# Nanobody variants against a Pseudonocardiaceae anti-sigma factor antagonist

The target is an anti-sigma factor antagonist from Pseudonocardiaceae.

Target sequence: MTAADVVVHAQGSTIEIRLSGEIDLSNSDAVREKIFASISNHLVAVTLDLSEVSYIDSAGLRVLFALTERLRLLQTKCTMIAPPGSPTRRVLEMTGMNSVAELKP

Starting nanobody (VHH), numbered sequentially along the chain: EVQLVESGGGVVQPGGSLRLSCAASGFTFSDFFMYWYRQAAGIERELIASILDVGVTSYVDSVKGRFTISRDNSENTMYLQMNSLRAEDTGLYYCAAITFADRRTYKYWGQGTLVTVSS

Folding the sequences together gives this model.
Amino acid sequence: MTAADVVVHAQGSTIEIRLSGEIDLSNSDAVREKIFASISNHLVAVTLDLSEVSYIDSAGLRVLFALTERLRLLQTKCTMIAPPGSPTRRVLEMTGMNSVAELKP
Amino acid sequence: EVQLVESGGGVVQPGGSLRLSCAASGFTFSDFFMYWYRQAAGIERELIASILDVGVTSYVDSVKGRFTISRDNSENTMYLQMNSLRAEDTGLYYCAAITFADRRTYKYWGQGTLVTVSS
Repeated sequence: MTAADVVVHAQGSTIEIRLSGEIDLSNSDAVREKIFASISNHLVAVTLDLSEVSYIDSAGLRVLFALTERLRLLQTKCTMIAPPGSPTRRVLEMTGMNSVAELKP
Repeated sequence: EVQLVESGGGVVQPGGSLRLSCAASGFTFSDFFMYWYRQAAGIERELIASILDVGVTSYVDSVKGRFTISRDNSENTMYLQMNSLRAEDTGLYYCAAITFADRRTYKYWGQGTLVTVSS
């Protein structure tokens, strides 16, 4: 199973979720479960920190797009942190994640 | 070997409708993320709609509620239903496909189909 970590930090009505490692079909269900367990109806904003993600494919991207849709329905702001020029940032931009989430350095 | 061919463009009056198709060949269509882009004269090509391999869709604000992206994996075809068309929707419409293979991301483009909205 590909190694990935999900660390959640809550501050009142906002949370920060930090992903690290590689996300693919072998672990994407587990990653999804951890992320979605932290999402409640009372949040005003979620920040997903992807700065330590070294690889993400279609399976991982499906999780991220599902998150953006869930947050849109809850009217919760979705921000994703990915360093400019990183492989992860390029994949997010290529796949159109910037049209459904705010991408920050 | 990968080919994307758009069709369904044409001339339509404001308020009218068009349905664009993107026929795909040379790959396993169900594995691809699919996209519609448009390009108006003098403007950079812009993403307007996306549909993931599992059918999850997204849209930019300027087309939400008017355009619907869909896919039929059995026909290897993606569609864009465009309703309530406006003059600013005029442009060349491109389909694009993204797949992941060998730990790399690949993007492919069609040649475009022209949509003109004029009275």

All structures and binding outcomes here are computed predictions, not measurements.

## 1. Val56Leu

According to the structural model, Val56Leu increases binding to the target. Val56, in the binder's CDR2, has no stable contact, whereas leucine reaches the target's helical residues Phe65 and Glu69. Binder Phe33 also picks up a contact with target Arg62. The extra carbon probably lets the side chain span a gap and bury part of the aromatic ring. Leu56 becomes part of the parent sequence, the best design so far, on which the next variant is built.

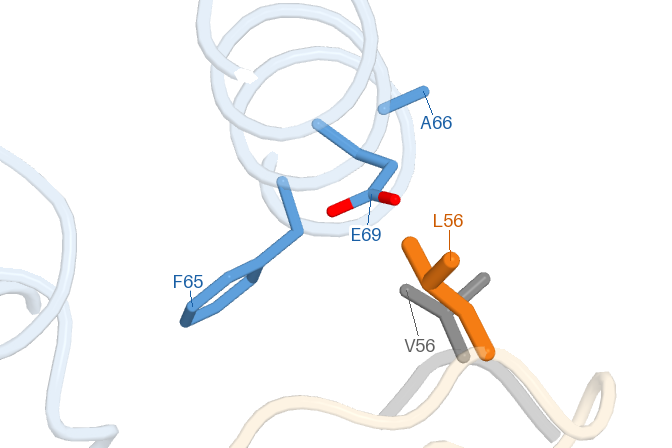
Val56Leu, with the old side chain in gray, the new one in orange, and target Phe65, Ala66 and Glu69 in blue. Dashes in these pictures mark polar contacts in a single prediction; the text counts only contacts that most of the models share.

## 2. Ala101Ser/Thr105Val

The Ala101Ser/Thr105Val variant is predicted to keep about the same affinity. Both positions are in CDR3. Residue 101 has no lasting contact as either alanine or serine, and valine at 105 rests against target Met94 just as threonine does. Binder Phe33 loses its contact with target Arg62. Valine is nearly the same shape as threonine, so the result suggests that the hydroxyl at 105 contributes little. The parent sequence stays as it is.

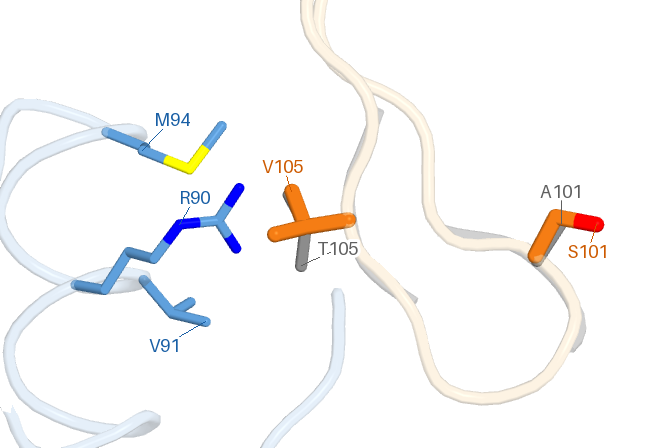
Thr105Val and Ala101Ser, shown with target Arg90, Val91 and Met94.

## 3. Val54Ile/Ser58Asp/Thr105Gln

With Val54Ile/Ser58Asp/Thr105Gln, the binder ranks below the parent sequence in predicted binding. In CDR2, Ile54 keeps the contact with target Arg62, and Asp58 lies against target Val100, which serine only grazes. Gln105 touches target Val91 as well as Met94, but binder Lys107 loses its hydrogen bond to the Met94 backbone.

That loss may matter, as may the cost of stripping water from a carboxylate and an amide beside nonpolar residues. The three substitutions cannot be separated, and none is kept.

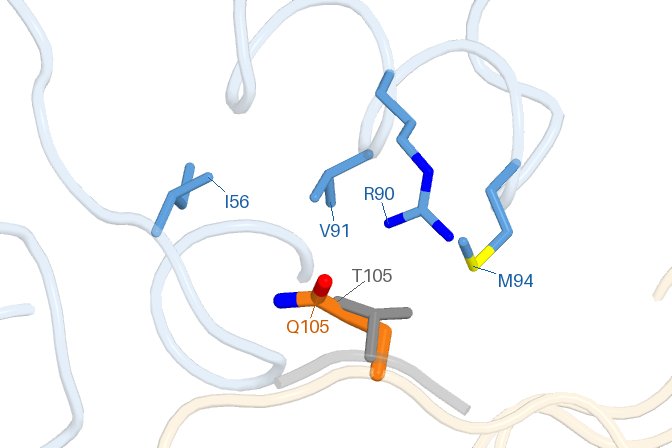
Thr105Gln, shown with target Ile56, Arg90, Val91 and Met94.

## 4. Leu56Lys/Phe100Thr/Arg103Met

Leu56Lys/Phe100Thr/Arg103Met versus the parent sequence: much weaker in the prediction. The variant has no reliable pose, so only the old contacts offer clues. Leu56 covers target Phe65 and Glu69. In CDR3, Phe100 lies across target Asp57, Ser58 and Leu61, while Arg103 forms a salt bridge with target Glu22 and leans on Tyr55. Adding a charge at 56, removing the ring or breaking the ion pair could each hurt. The parent sequence stands.

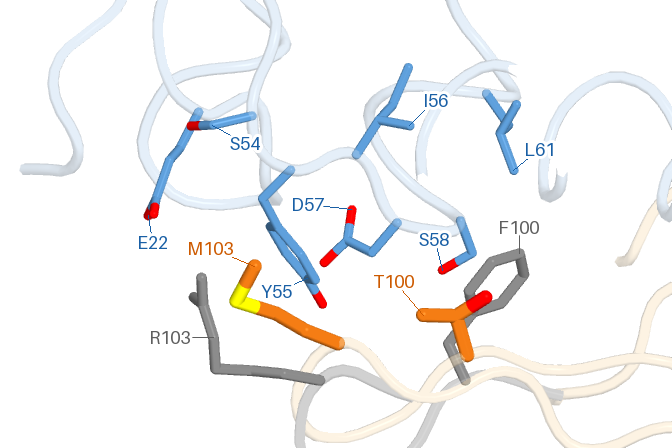
Phe100Thr and Arg103Met, overlaid on the parent's pose, with target Glu22, Tyr55, Asp57, Ser58 and Leu61.

## 5. Phe33Leu/Phe100Tyr/Thr105Ile

In the model, Phe33Leu/Phe100Tyr/Thr105Ile sharply decreases binding. Tyr100 keeps the phenylalanine's contacts and adds target Ile56, including a hydrogen bond to its backbone, while Ile105 adds target Val91. In CDR1, however, Phe33 spans target Ser58, Leu61 and Arg62, and leucine merely brushes Leu61. That lost packing is a plausible cause, although this variant does not isolate it. All three substitutions are dropped.

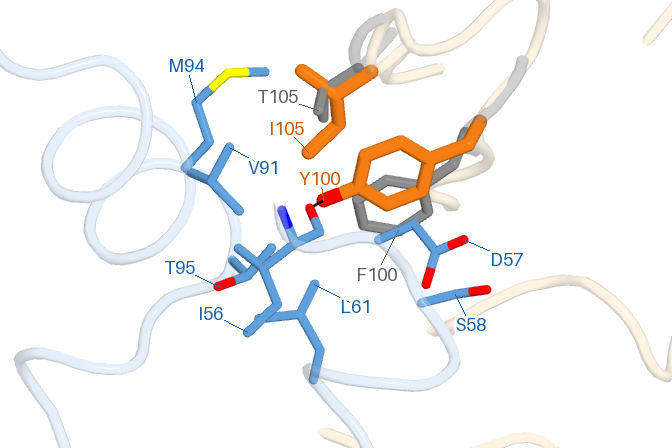
Phe100Tyr and Thr105Ile, shown with target Ile56, Asp57, Ser58, Leu61, Val91 and Met94.

## 6. Ser58Thr/Arg103Leu

The Ser58Thr/Arg103Leu variant is expected to lose much of its affinity, and the model cannot place it with confidence. Threonine is a modest change at binder position 58, which hardly reaches target Val100. Leucine at 103 could offer nonpolar surface to target Tyr55 but cannot pair with Glu22, so the missing charge is the likelier explanation. Neither substitution is carried forward.

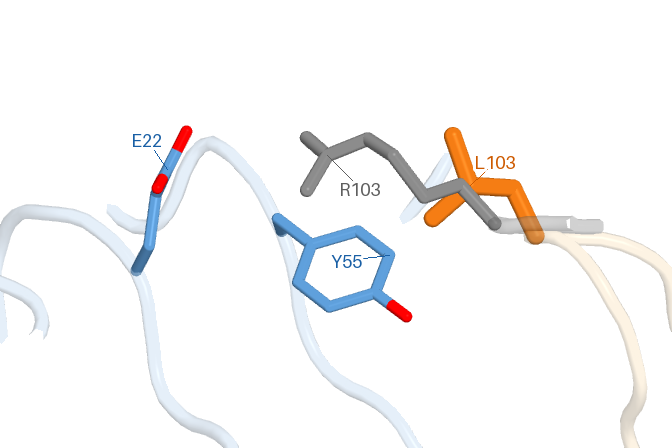
Arg103Leu, shown with target Glu22 and Tyr55.

## 7. Phe33Leu

With Phe33Leu alone, the binder is predicted to rank far below the parent sequence. No dependable pose emerges. Leucine is still hydrophobic, so the contact with target Ser58, Leu61 and Arg62 seems to need the reach and flat face of the ring. This substitution could by itself account for the drop in variant 5. Phe33 stays.

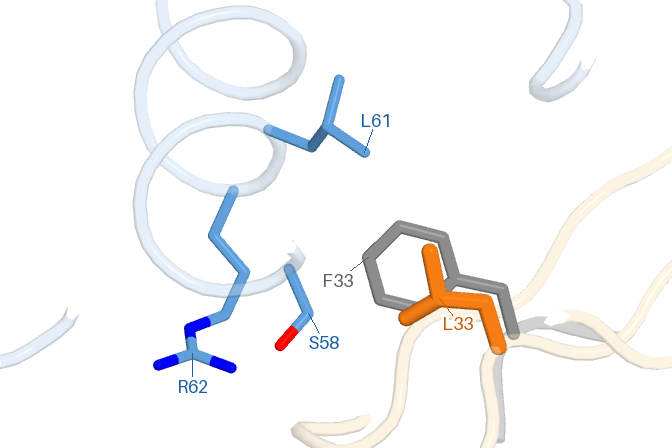
Phe33Leu, shown with target Ser58, Leu61 and Arg62.

## 8. Val54Asn/Ser58Phe/Tyr106Asn

Against the parent sequence, Val54Asn/Ser58Phe/Tyr106Asn is computed to be stronger. Where binder Ser58 only skims target Val100, phenylalanine packs against both Val100 and Phe65. Asn54 retains the contact with target Arg62, and Asn106 in CDR3 just reaches target Met94, whereas tyrosine has no steady partner.

Elsewhere, binder Phe100 gains target Thr95, Thr105 gains target Val91, and Leu56 loses target Glu69. Better coverage of the hydrophobic patch around Phe65 may explain the gain, but no single substitution can take the credit. All three enter the parent sequence.

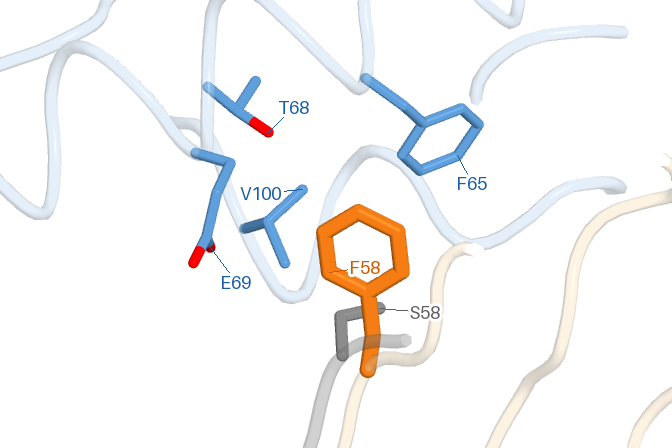
Ser58Phe, shown with target Phe65, Thr68, Glu69 and Val100.

## 9. Phe100Leu/Thr105Asn

According to the structural model, Phe100Leu/Thr105Asn greatly decreases binding, and the binder's placement becomes uncertain. In the parent sequence, Phe100 covers target Asp57, Ser58, Leu61 and Thr95, and Thr105 meets target Val91 and Met94. Leucine probably cannot cover the ring's footprint, and asparagine brings a polar amide to a nonpolar spot. Either could be responsible, and both are discarded.

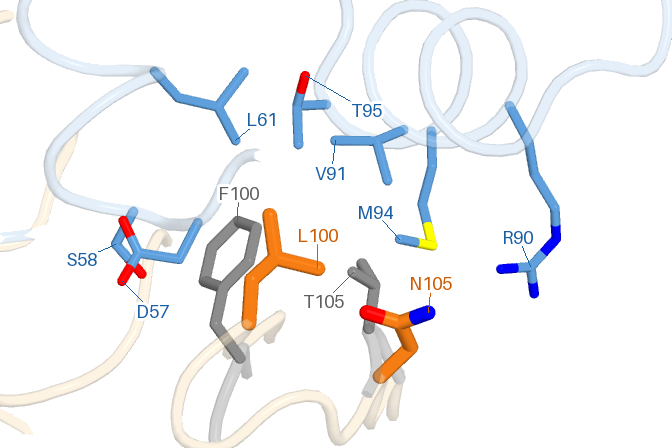
Phe100Leu and Thr105Asn, shown with target Asp57, Ser58, Leu61, Val91, Met94 and Thr95.

## 10. Asp53Glu

The Asp53Glu variant suffers a large loss of predicted affinity. Both acids at this CDR2 position lie against target Arg62 and form a salt bridge with it, and the only contact lost is between binder Phe100 and target Thr95. The contacts do not explain a drop this large, though fitting in an extra methylene may strain the loop. Asp53 is retained.

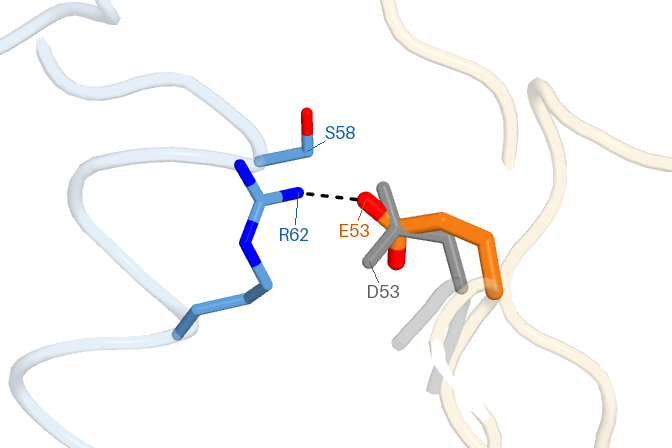
Asp53Glu, shown with target Ser58 and Arg62.

## 11. Leu52Phe/Ile98Met/Arg103Asn

With Leu52Phe/Ile98Met/Arg103Asn, the binder is expected to rank far below the parent sequence. There is no trustworthy pose to inspect. In the parent, Leu52 in CDR2 sits against target Arg62 and Phe65, and Ile98 in CDR3 against target Met94 and Thr95. A bulkier ring and a more flexible chain may fit these sites poorly, and Asn103 cannot replace the salt bridge to target Glu22. The variant is set aside.

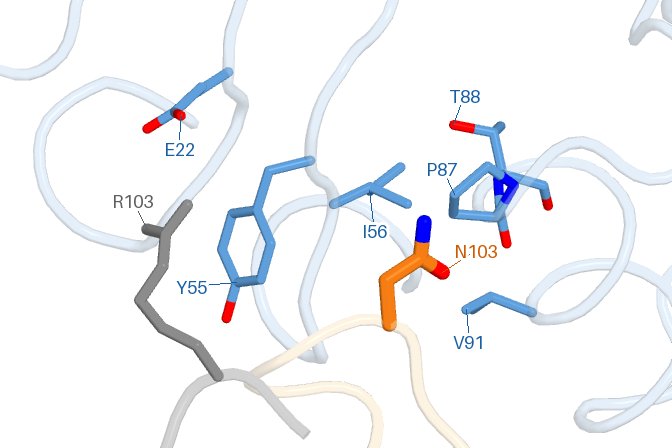
Arg103Asn, overlaid on the parent's pose, with target Glu22, Tyr55, Ile56, Pro87, Thr88 and Val91.

## 12. Asp53Glu/Arg103Ile

Asp53Glu/Arg103Ile versus the parent sequence: far weaker, as modeled. Asp53Glu is already costly alone, so the effect of Ile103 is hard to judge. Still, the single variant keeps a defined pose and this pair does not, which hints that arginine's hold on target Glu22 and Tyr55 helps to orient the binder. The parent sequence is unchanged.

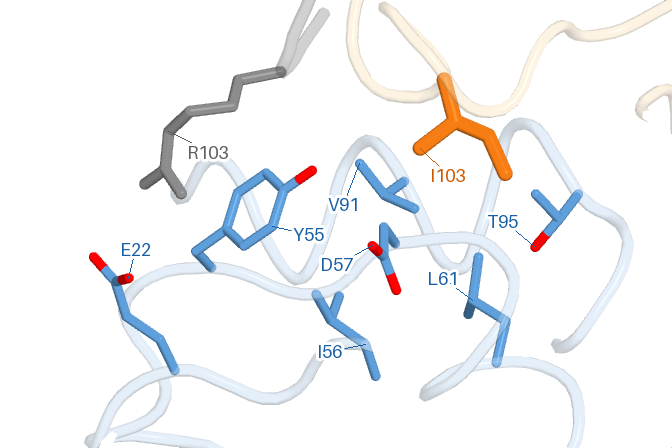
Arg103Ile, overlaid on the parent's pose, with target residues including Glu22, Tyr55, Ile56 and Asp57.

## 13. Phe33Gln

The model indicates that Phe33Gln strongly decreases binding, leaving no well-defined complex. In the current parent sequence, the ring touches target Ser58, Leu61, Arg62 and Thr95. A flexible polar side chain fails to replace it, as aliphatic leucine does, which supports the idea that this site needs a broad aromatic surface. Phe33 remains.

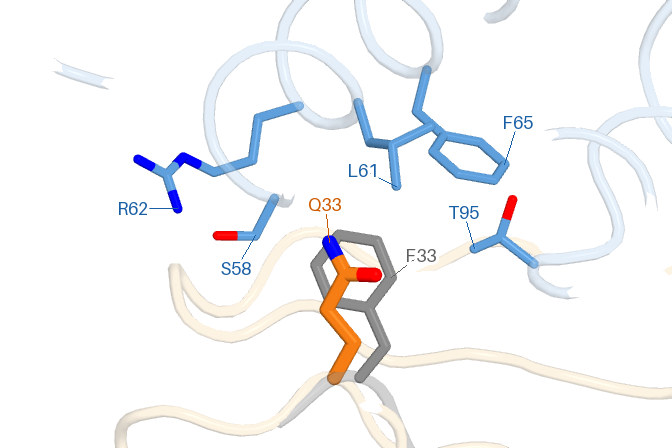
Phe33Gln, shown with target Ser58, Leu61, Arg62, Phe65 and Thr95.

## 14. Phe58Ile/Ile98Leu/Thr105Val

The Phe58Ile/Ile98Leu/Thr105Val variant is predicted to lose affinity. Ile58 keeps target Phe65 but gives up Val100. Leu98 still meets target Met94 and Thr95, and Val105 still meets target Val91 and Met94. Since Val105 is tolerated in variant 2, suspicion falls on position 58 or the shifted branch point at 98, but the contacts do not settle it. This combination is not adopted.

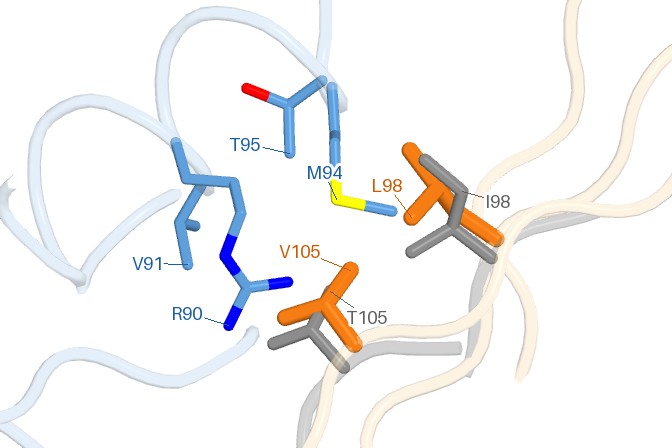
Thr105Val and Ile98Leu, shown with target Arg90, Val91, Met94 and Thr95.

## 15. Thr105Trp

With Thr105Trp, the binder falls far below the parent sequence in predicted binding. Tryptophan keeps target Val91 and Met94, adds Asp57, Ser58, Leu61 and Thr95, and donates a hydrogen bond to the target's Ile56 backbone. Binder Phe100 also gains target Tyr55.

However, binder Phe33 loses target Ser58 and Thr95, and Asn54 loses target Arg62. The indole appears to crowd into surface that Phe33 and Phe100 already cover, so its many contacts may come at the expense of the overall fit. Thr105 stays.

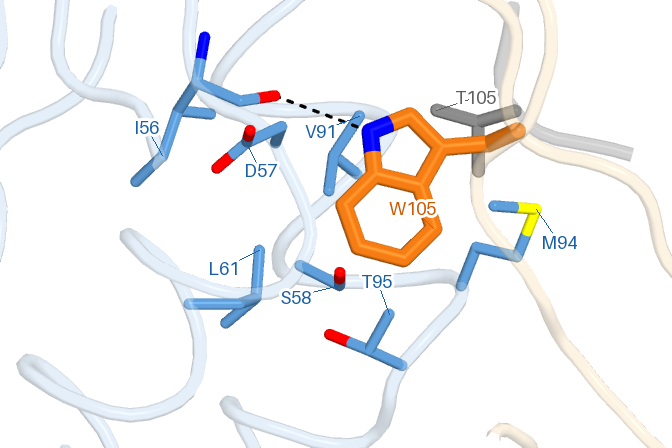
Thr105Trp, shown with target Ile56, Asp57, Ser58, Leu61, Val91, Met94 and Thr95.

## 16. Phe58Ile/Asn106Tyr

Compared with the parent sequence, Phe58Ile/Asn106Tyr is predicted to be stronger. Ile58 holds target Phe65 without Val100, and Tyr106, the starting residue, grazes target Met94 much as asparagine does. Binder Phe33 and Phe100 both lose target Thr95, and Thr105 loses target Val91, so the contacts do not account for the gain.

Both substitutions join the parent sequence. Since Ile58 is compatible with an improvement, Ile98Leu becomes the more plausible liability in variant 14.

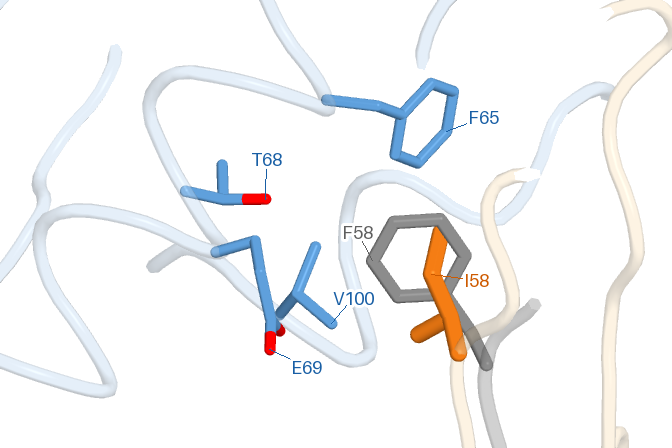
Phe58Ile, shown with target Phe65, Thr68, Glu69 and Val100.

## 17. Asp53Ser/Leu56Phe

According to the structural model, Asp53Ser/Leu56Phe decreases binding by a wide margin. Phe56 touches target Glu69 in addition to Phe65. Ser53, though, offers target Arg62 only a hydrogen bond in place of a salt bridge and packing, and binder Leu52 loses its contact with that arginine. A looser grip on Arg62 is the likely cause, although the larger ring at 56 may contribute. Neither change is kept.

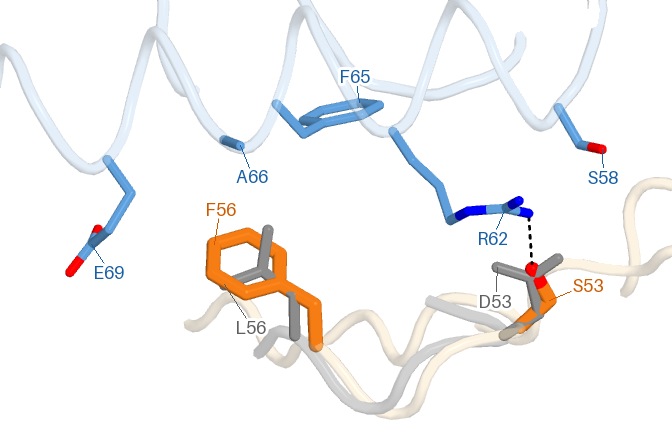
Leu56Phe and Asp53Ser, shown with target Ser58, Arg62, Phe65, Ala66 and Glu69.

## 18. Asn54Ser

The Asn54Ser variant is computed to lose a great deal of affinity. Asparagine lies against target Arg62, while the shorter serine scarcely reaches it. Valine and isoleucine also make this contact in earlier designs, which suggests that it depends more on sufficient bulk than on polarity. Asn54 is retained.

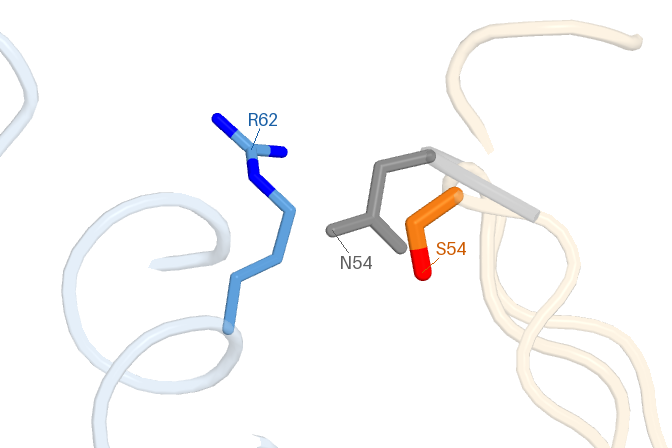
Asn54Ser, shown with target Arg62.

## The final design and what the target wants

The best design overall is variant 16: EVQLVESGGGVVQPGGSLRLSCAASGFTFSDFFMYWYRQAAGIERELIASILDNGLTIYVDSVKGRFTISRDNSENTMYLQMNSLRAEDTGLYYCAAITFADRRTYKYWGQGTLVTVSS

It differs from the start by Val54Asn/Val56Leu/Ser58Ile, all in CDR2. Its predicted binding is far better, and its interface is modeled with confidence.

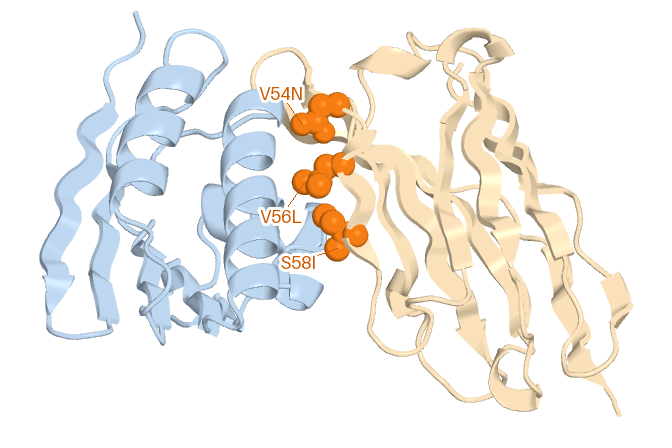
The final complex, with the target in pale blue, the binder in pale orange, and the side chains that differ from the start as orange spheres.

The predictions favor phenylalanine at binder positions 33 and 100, over target Ser58 and Leu61, with the direct evidence coming from position 33. Around target Arg62, they favor aspartate specifically at 53, flanked by Leu52 and a residue larger than serine at 54. Target Phe65 suits hydrophobic partners, here Leu52, Leu56 and Ile58.

At target Met94 and Thr95, the favored design packs with Ile98 and a compact residue at 105, while binder Tyr35 and Lys107 form hydrogen bonds to the backbone. Binder Arg103 looks worth keeping opposite target Glu22 and Tyr55, since every variant lacking it is predicted to be far weaker, although each also carries other substitutions.

The predictions argue against removing the ring at 33, lengthening or neutralizing the acid at 53, shrinking 54 to serine, or placing tryptophan at 105. They favor preserving the fit of these central residues over simply adding contacts.